Researcher: The target is a PX domain-containing protein from Phytophthora kernoviae.

Target sequence: MKVMRRFFSKNVTGHVIEENGVVYYTVEATEGEGSFKKRFSEFKALVVELGNPKTLPALPNSGLTSKVRGKHNPELIKERETQLGVVLNAIGNDSELAEKEAFKKFIE

Starting minibinder: NEEEEEPIDYNFEDDPDLNIILEELYAMGQVYFANWIIRKIKLAREHPEKRKEIYDKIIKAFDAYIEDAEDEGEYEEAASYREKKEKIKKLRDQ

Computed backbone of the complex, before any changes:
Amino acid sequence: MKVMRRFFSKNVTGHVIEENGVVYYTVEATEGEGSFKKRFSEFKALVVELGNPKTLPALPNSGLTSKVRGKHNPELIKERETQLGVVLNAIGNDSELAEKEAFKKFIE
Amino acid sequence: NEEEEEPIDYNFEDDPDLNIILEELYAMGQVYFANWIIRKIKLAREHPEKRKEIYDKIIKAFDAYIEDAEDEGEYEEAASYREKKEKIKKLRDQ
């Protein structure tokens, strides 16, 4: 028996560094229009509200290297973009998690 | 390009706590944040009527840094931002 799921098609495509240094990650639809930006803490809040499911990939961690390379190192930020995108798509392609109100509001 | 800023020159001789805050932010790798604070303090000194509004913006930015640090599990870093935030609040209220 096949499980029918909705296709989720949004990606973390970039970032914006505000003048004060706060980093926002840009989320865009893979097809069509629509984009929004979220801070790391907003991704964390989503995962917490979903119950910290153990089936999800880990959120990126800061680690010692962020202090050595600097908080705005382009490679560090790119690593975070990639991993946040992986987590977001894991949620969106999970038939139970994708229907939760917390996720629906996050992607509006 | 704001992503690769270098530390900018400053000396707030009349406020040694501010100088300490900025040096520690640079040591924590927060070059953009430290540079932005310097620009805001200079602006507040040029426009005293906006000083409280400008300091409130600095304080709000510390809240974002604290929140992100805590959510990353960097509790010592977050505590450092909290200490600095409280010092900035005292400066605002002078």

Modeller: All structures and binding effects here are computed predictions, not measurements.

Researcher: The first round is E77→D. The binder's E77, in helix 4, forms a salt bridge with target K71. What happens?

Modeller: Computed binding holds about level, so the starting design remains the parent. The shorter aspartate pairs with target K67 instead, apparently trading one lysine for another.

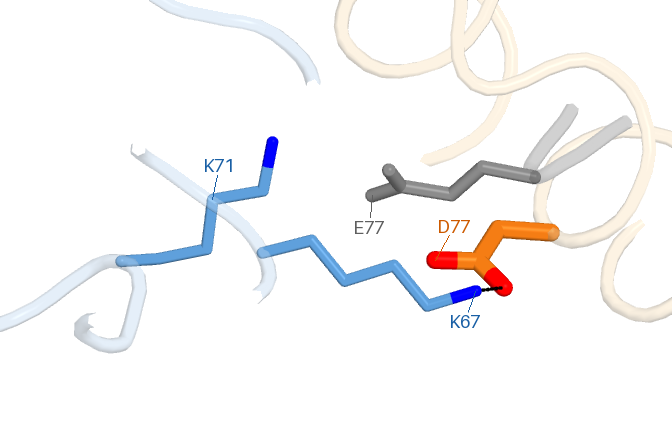
E77→D near target K67 and K71, with the old side chain gray, the new one orange and target residues blue. The close-ups each come from a single predicted structure, whose polar contacts are dashed; only those that persist from model to model count as bonds in the text.

Researcher: What about Y32→D in helix 2, where the tyrosine rests against target I17, G21 and H72?

Modeller: Predicted affinity hardly moves, and the parent stays. Aspartate only grazes that patch, but a new salt bridge between binder R39 and target E19 may compensate.

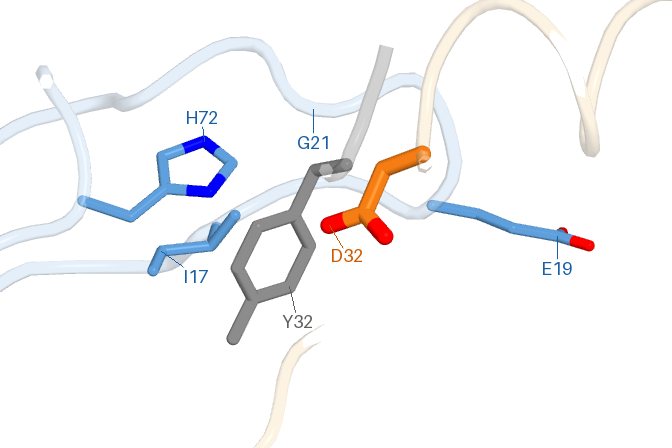
Y32→D with target I17, E19, G21 and H72.

Researcher: Next is F33→Q/D68→S/D71→Q. F33 grazes target N20. In helix 3, D68 pairs with target R39 and hydrogen-bonds to S41, while D71 lies against target F40, S41 and K44, also hydrogen-bonding to S41.

Modeller: Computed binding drops sharply, and the set is rejected. No reliable bound arrangement emerges. Losing D68's charge could matter, but the mutations can't be separated.

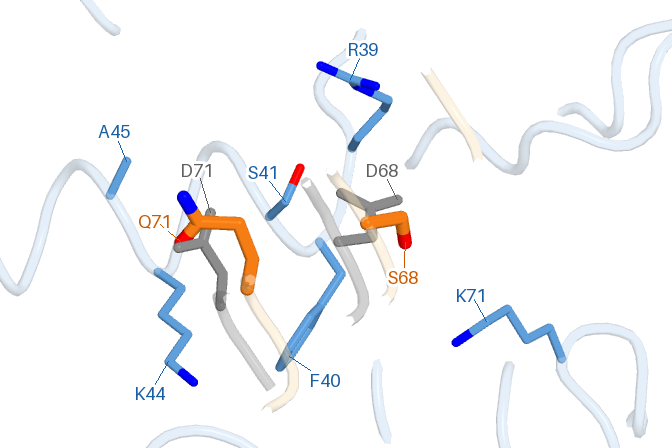
D71→Q and D68→S with target R39, F40, S41 and K44.

Researcher: And Y32→F, removing the hydroxyl from the ring beside target I17, G21 and H72?

Modeller: No real change in affinity is expected, so tyrosine stays. Phenylalanine still meets target G21 and H72, though not I17, suggesting the hydroxyl adds little.

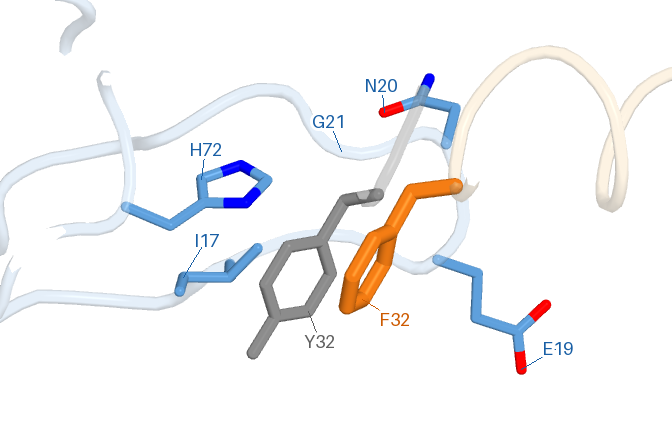
Y32→F with target I17, G21 and H72.

Researcher: How about G29→I/E67→D/D71→R? The loop glycine brushes target G70 and K71, E67 pairs with target R39 and contacts S41, and D71 sits against target F40, S41 and K44.

Modeller: This is expected to reduce affinity greatly, and it is discarded. The binder finds no convincing placement. A long, positive arginine beside target K44 is one suspect, though nothing isolates it.

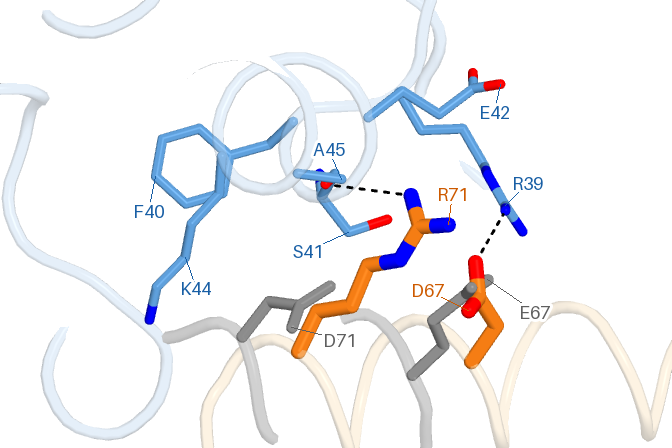
D71→R and E67→D with target R39, F40, S41 and K44.

Researcher: Then comes E2→W/Y65→G/D71→E. E2 has no stable contact. Y65, in helix 3, hydrogen-bonds to the backbone of target N20 and G21 and leans on V22. D71 again faces target F40, S41 and K44.

Modeller: Computed binding goes far down, leaving the parent unchanged. The modelled complex is too uncertain to read. Glycine removes Y65's ring and hydroxyl and may loosen the helix, but the other mutations could contribute.

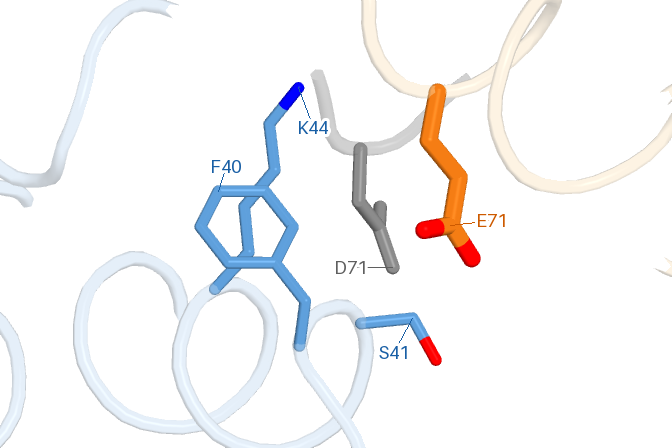
D71→E with target F40, S41 and K44.

Researcher: What of E3→Q/E4→L/D68→M? The N-terminal glutamates skim target H72 and P74 respectively, and D68 engages target R39 and S41.

Modeller: A large fall in affinity is predicted, so the set is dropped. There is again no trustworthy placement. Methionine cannot form D68's salt bridge, a plausible but unproven cause.

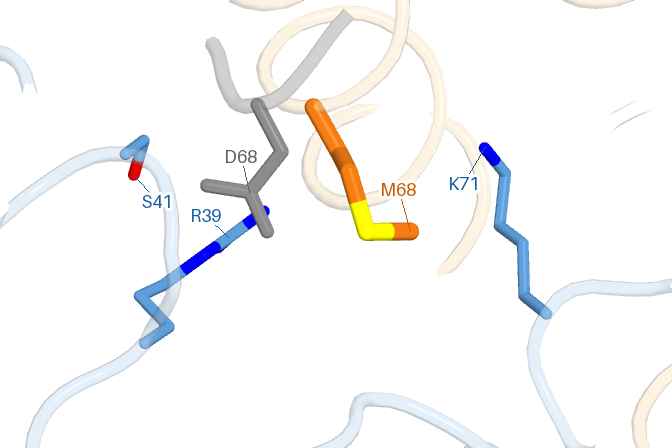
D68→M with target R39, S41 and K71.

Researcher: Now A64→E in helix 3, where alanine only just reaches target V22 and R39.

Modeller: Computed binding is essentially unchanged, and alanine stays. Glutamate lies against both residues but forms no salt bridge with the arginine, which may be why it gains nothing.

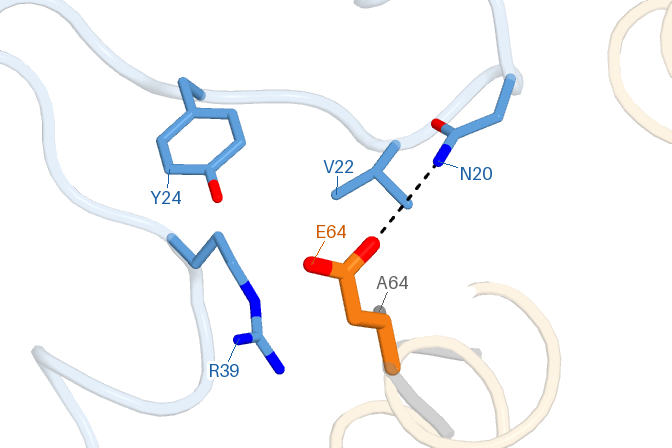
A64→E with target V22 and R39.

Researcher: And E3→G/E4→G/Q30→K? The glutamates lightly touch target H72 and P74, and the loop residue Q30 rests on target K71.

Modeller: Predicted affinity stays about the same, as does the parent. The binder shifts, and none of the new residues holds a lasting contact. Binder E2 now meets target H72 and binder E74 meets target K67, perhaps offsetting contacts lost at target S41.

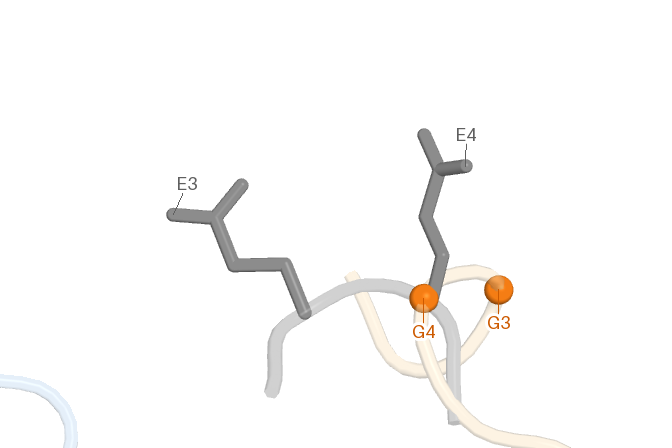
E3→G and E4→G, with the old binder laid onto the new pose and no target residue close enough to draw.

Researcher: What does F33→L do? That helix 2 ring makes only glancing contact with target N20.

Modeller: It is expected to enhance affinity, and this variant becomes the parent. Leucine touches target N20 just as lightly, so the contacts don't explain the gain.

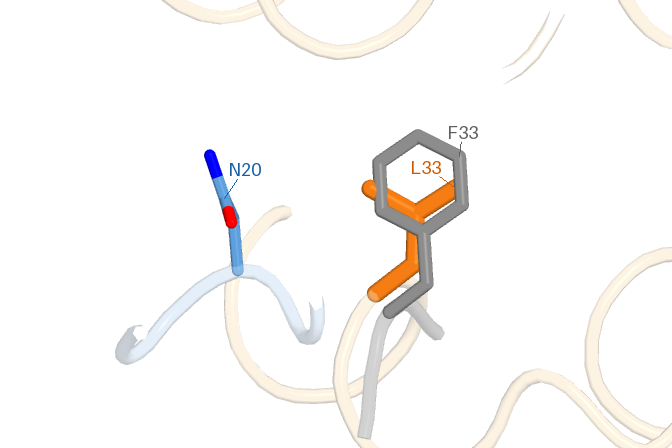
F33→L beside target N20.

Researcher: A turn along that helix is W36→F. The tryptophan lies against target E19 and N20.

Modeller: Computed binding goes up, and the mutation is carried forward. Phenylalanine keeps the same partners, so the reason is unclear; a smaller ring may fit this polar loop more easily.

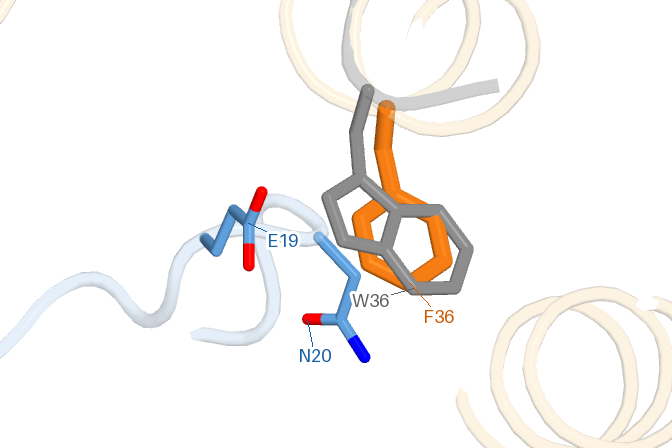
W36→F with target E19 and N20.

Researcher: How does E67→F fare? The glutamate forms a salt bridge with target R39 and rests on S41.

Modeller: Affinity is predicted to fall, so glutamate stays. The ring still touches target S41 but cannot pair with the arginine, and binder D68 and D71 each lose a hydrogen bond to that serine. This polar patch seems to prefer an acid.

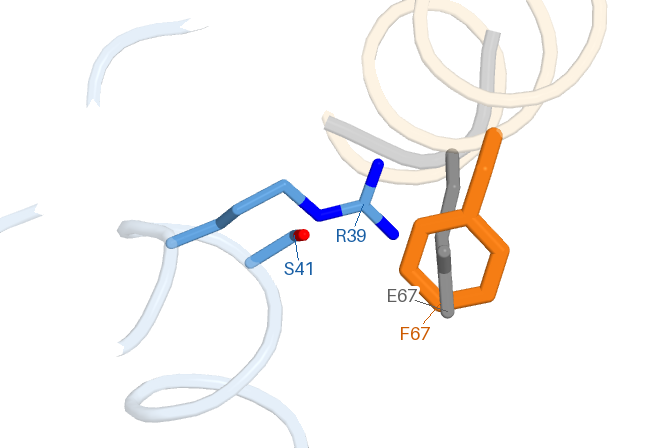
E67→F with target R39 and S41.

Researcher: Next is E72→G, late in helix 3. E72 lies against target F40 and pairs with target K71 and R80.

Modeller: Computed binding goes down, and the parent stands. Glycine merely brushes target F40 and G63, and binder E74 loses its hydrogen bond to target S62. Giving up the charge pairing and packing probably explains the decline.

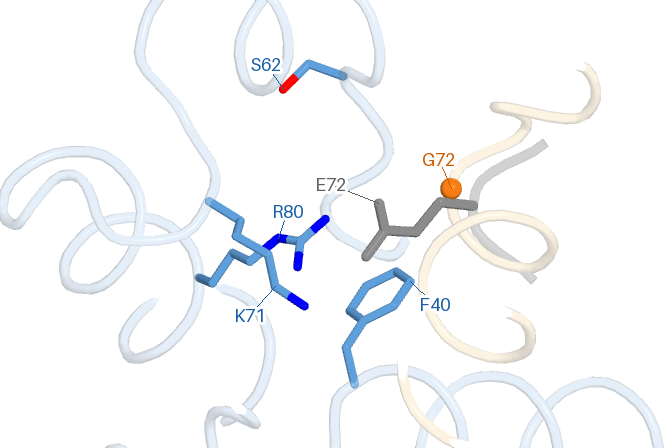
E72→G with target F40, S62, K71 and R80.

Researcher: What about D71→A alone? The aspartate sits against target F40, S41 and K44 and hydrogen-bonds to S41.

Modeller: The mutation is expected to enhance affinity and joins the parent. Alanine keeps the packing without the hydrogen bond. A methyl group may suit this snug spot beside an aromatic ring better than a partly buried charge, and alanine also favors helices.

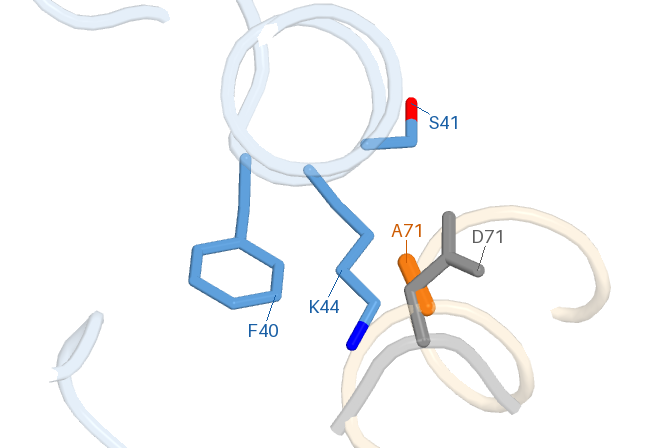
D71→A with target F40, S41 and K44.

Researcher: And A71→L, replacing the alanine against target F40, S41 and K44?

Modeller: Computed binding goes down steeply, so alanine remains. Of those partners, leucine keeps only S41, and binder E74 comes away from target S62. The larger side chain probably pushes the helix off the surface.

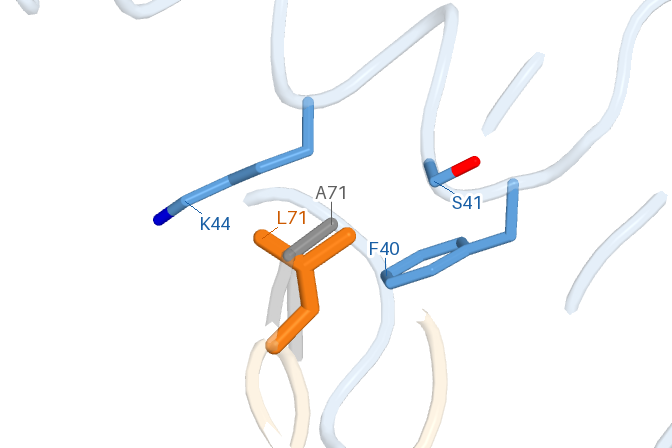
A71→L with target F40, S41 and K44.

Researcher: Now E4→L/Q30→E/A64→D. In this parent, E4 hydrogen-bonds to the backbone of target N73, Q30 skims target K71 and H72, and A64's backbone hydrogen-bonds to target R39.

Modeller: Predicted affinity rises, and the whole set enters the parent. L4 rests on target H72, while E30 and D64 form salt bridges with target K71 and R39 respectively. Binder Y81 also hydrogen-bonds to target K71, which binder E77 releases. Acids facing these basic residues plausibly help, but no single mutation can be credited.

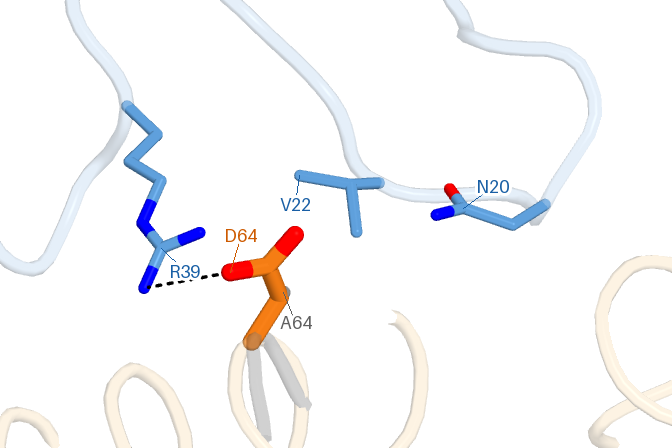
A64→D with target N20, V22 and R39.

Researcher: What about Y32→S/Y65→L/A71→G? Y32 covers target I17, G21 and H72. Y65 lies along target N20, G21 and V22, hydrogen-bonding to N20's backbone. A71 meets target F40, S41 and K44.

Modeller: This is expected to reduce affinity substantially and is not kept. S32 and G71 make only faint contact, and L65 retains just target V22. Since position 32 tolerated aspartate earlier, the losses at 65 and 71 seem likelier causes.

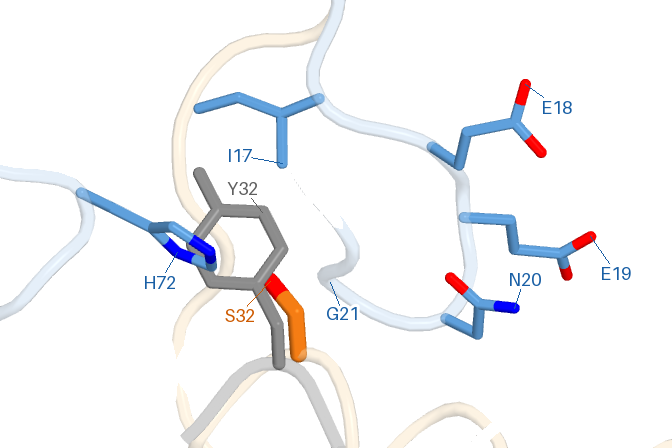
Y32→S with target I17, E19, G21 and H72.

Researcher: And Y32→I/L33→G/D63→Y? Y32 rests on target I17, G21 and H72, L33 grazes target N20, and D63 has no consistent partner.

Modeller: Computed binding plunges, and the parent is retained. With no dependable complex, the contacts offer no explanation. Isoleucine followed by glycine might destabilize helix 2, though D63→Y could also matter.

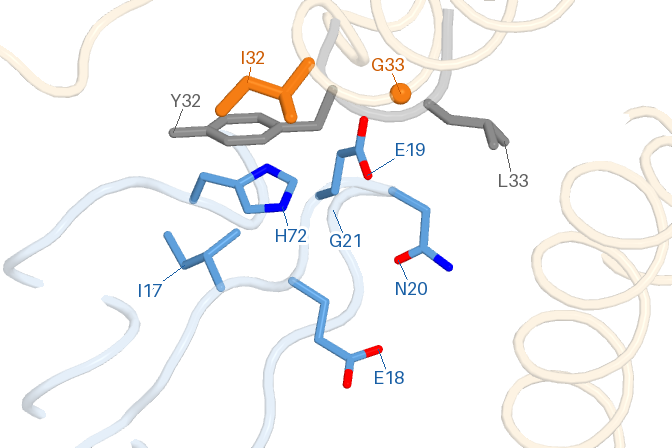
Y32→I and L33→G, with the variant laid onto the earlier design's pose, near target I17, N20, G21 and H72.

Researcher: Which design comes out best overall?

Modeller: The one carrying E4→L/Q30→E/F33→L/W36→F/A64→D/D71→A. It is predicted to bind far better than the start, with a confidently modelled interface.

Final sequence: NEELEEPIDYNFEDDPDLNIILEELYAMGEVYLANFIIRKIKLAREHPEKRKEIYDKIIKAFDDYIEDAEAEGEYEEAASYREKKEKIKKLRDQ

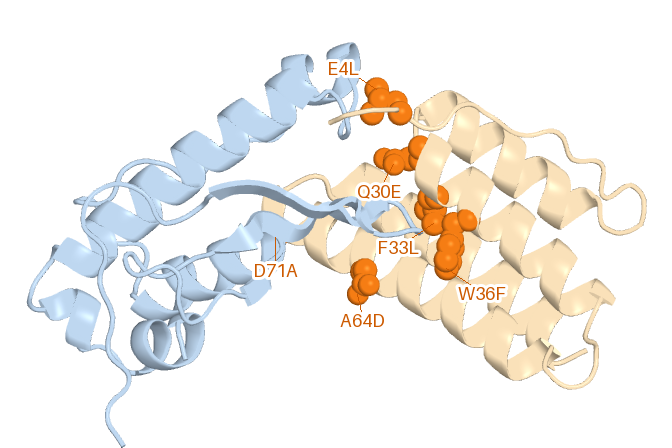
The whole final complex, with the target pale blue, the binder pale orange and side chains that differ from the start as orange spheres.

Researcher: So what does this target want from a binder?

Modeller: The predictions favor an acidic helix 3. Binder D64, E67 and D68 surround target R39, with E67 and D68 also hydrogen-bonding to target S41. Binder E72 pairs with target R80, and the loop residue E74 reaches target S62 and K67. Amid these acids, binder position 71 does best with a small alanine against target F40, S41 and K44.

Along the target's stretch from E19 to V22, the favored binder keeps tyrosine at 65 and has phenylalanine at 36, with leucine at 33 nearby. An acid at binder position 30 complements target K71, though it was only tried in combination. Binder positions 32 and 77 accepted the single substitutions tried.

The predictions argue against bulk at binder position 71 and against removing the acids at 67 or 72. Replacing binder Y65 or D68 also looks risky, although that evidence comes only from combined mutations.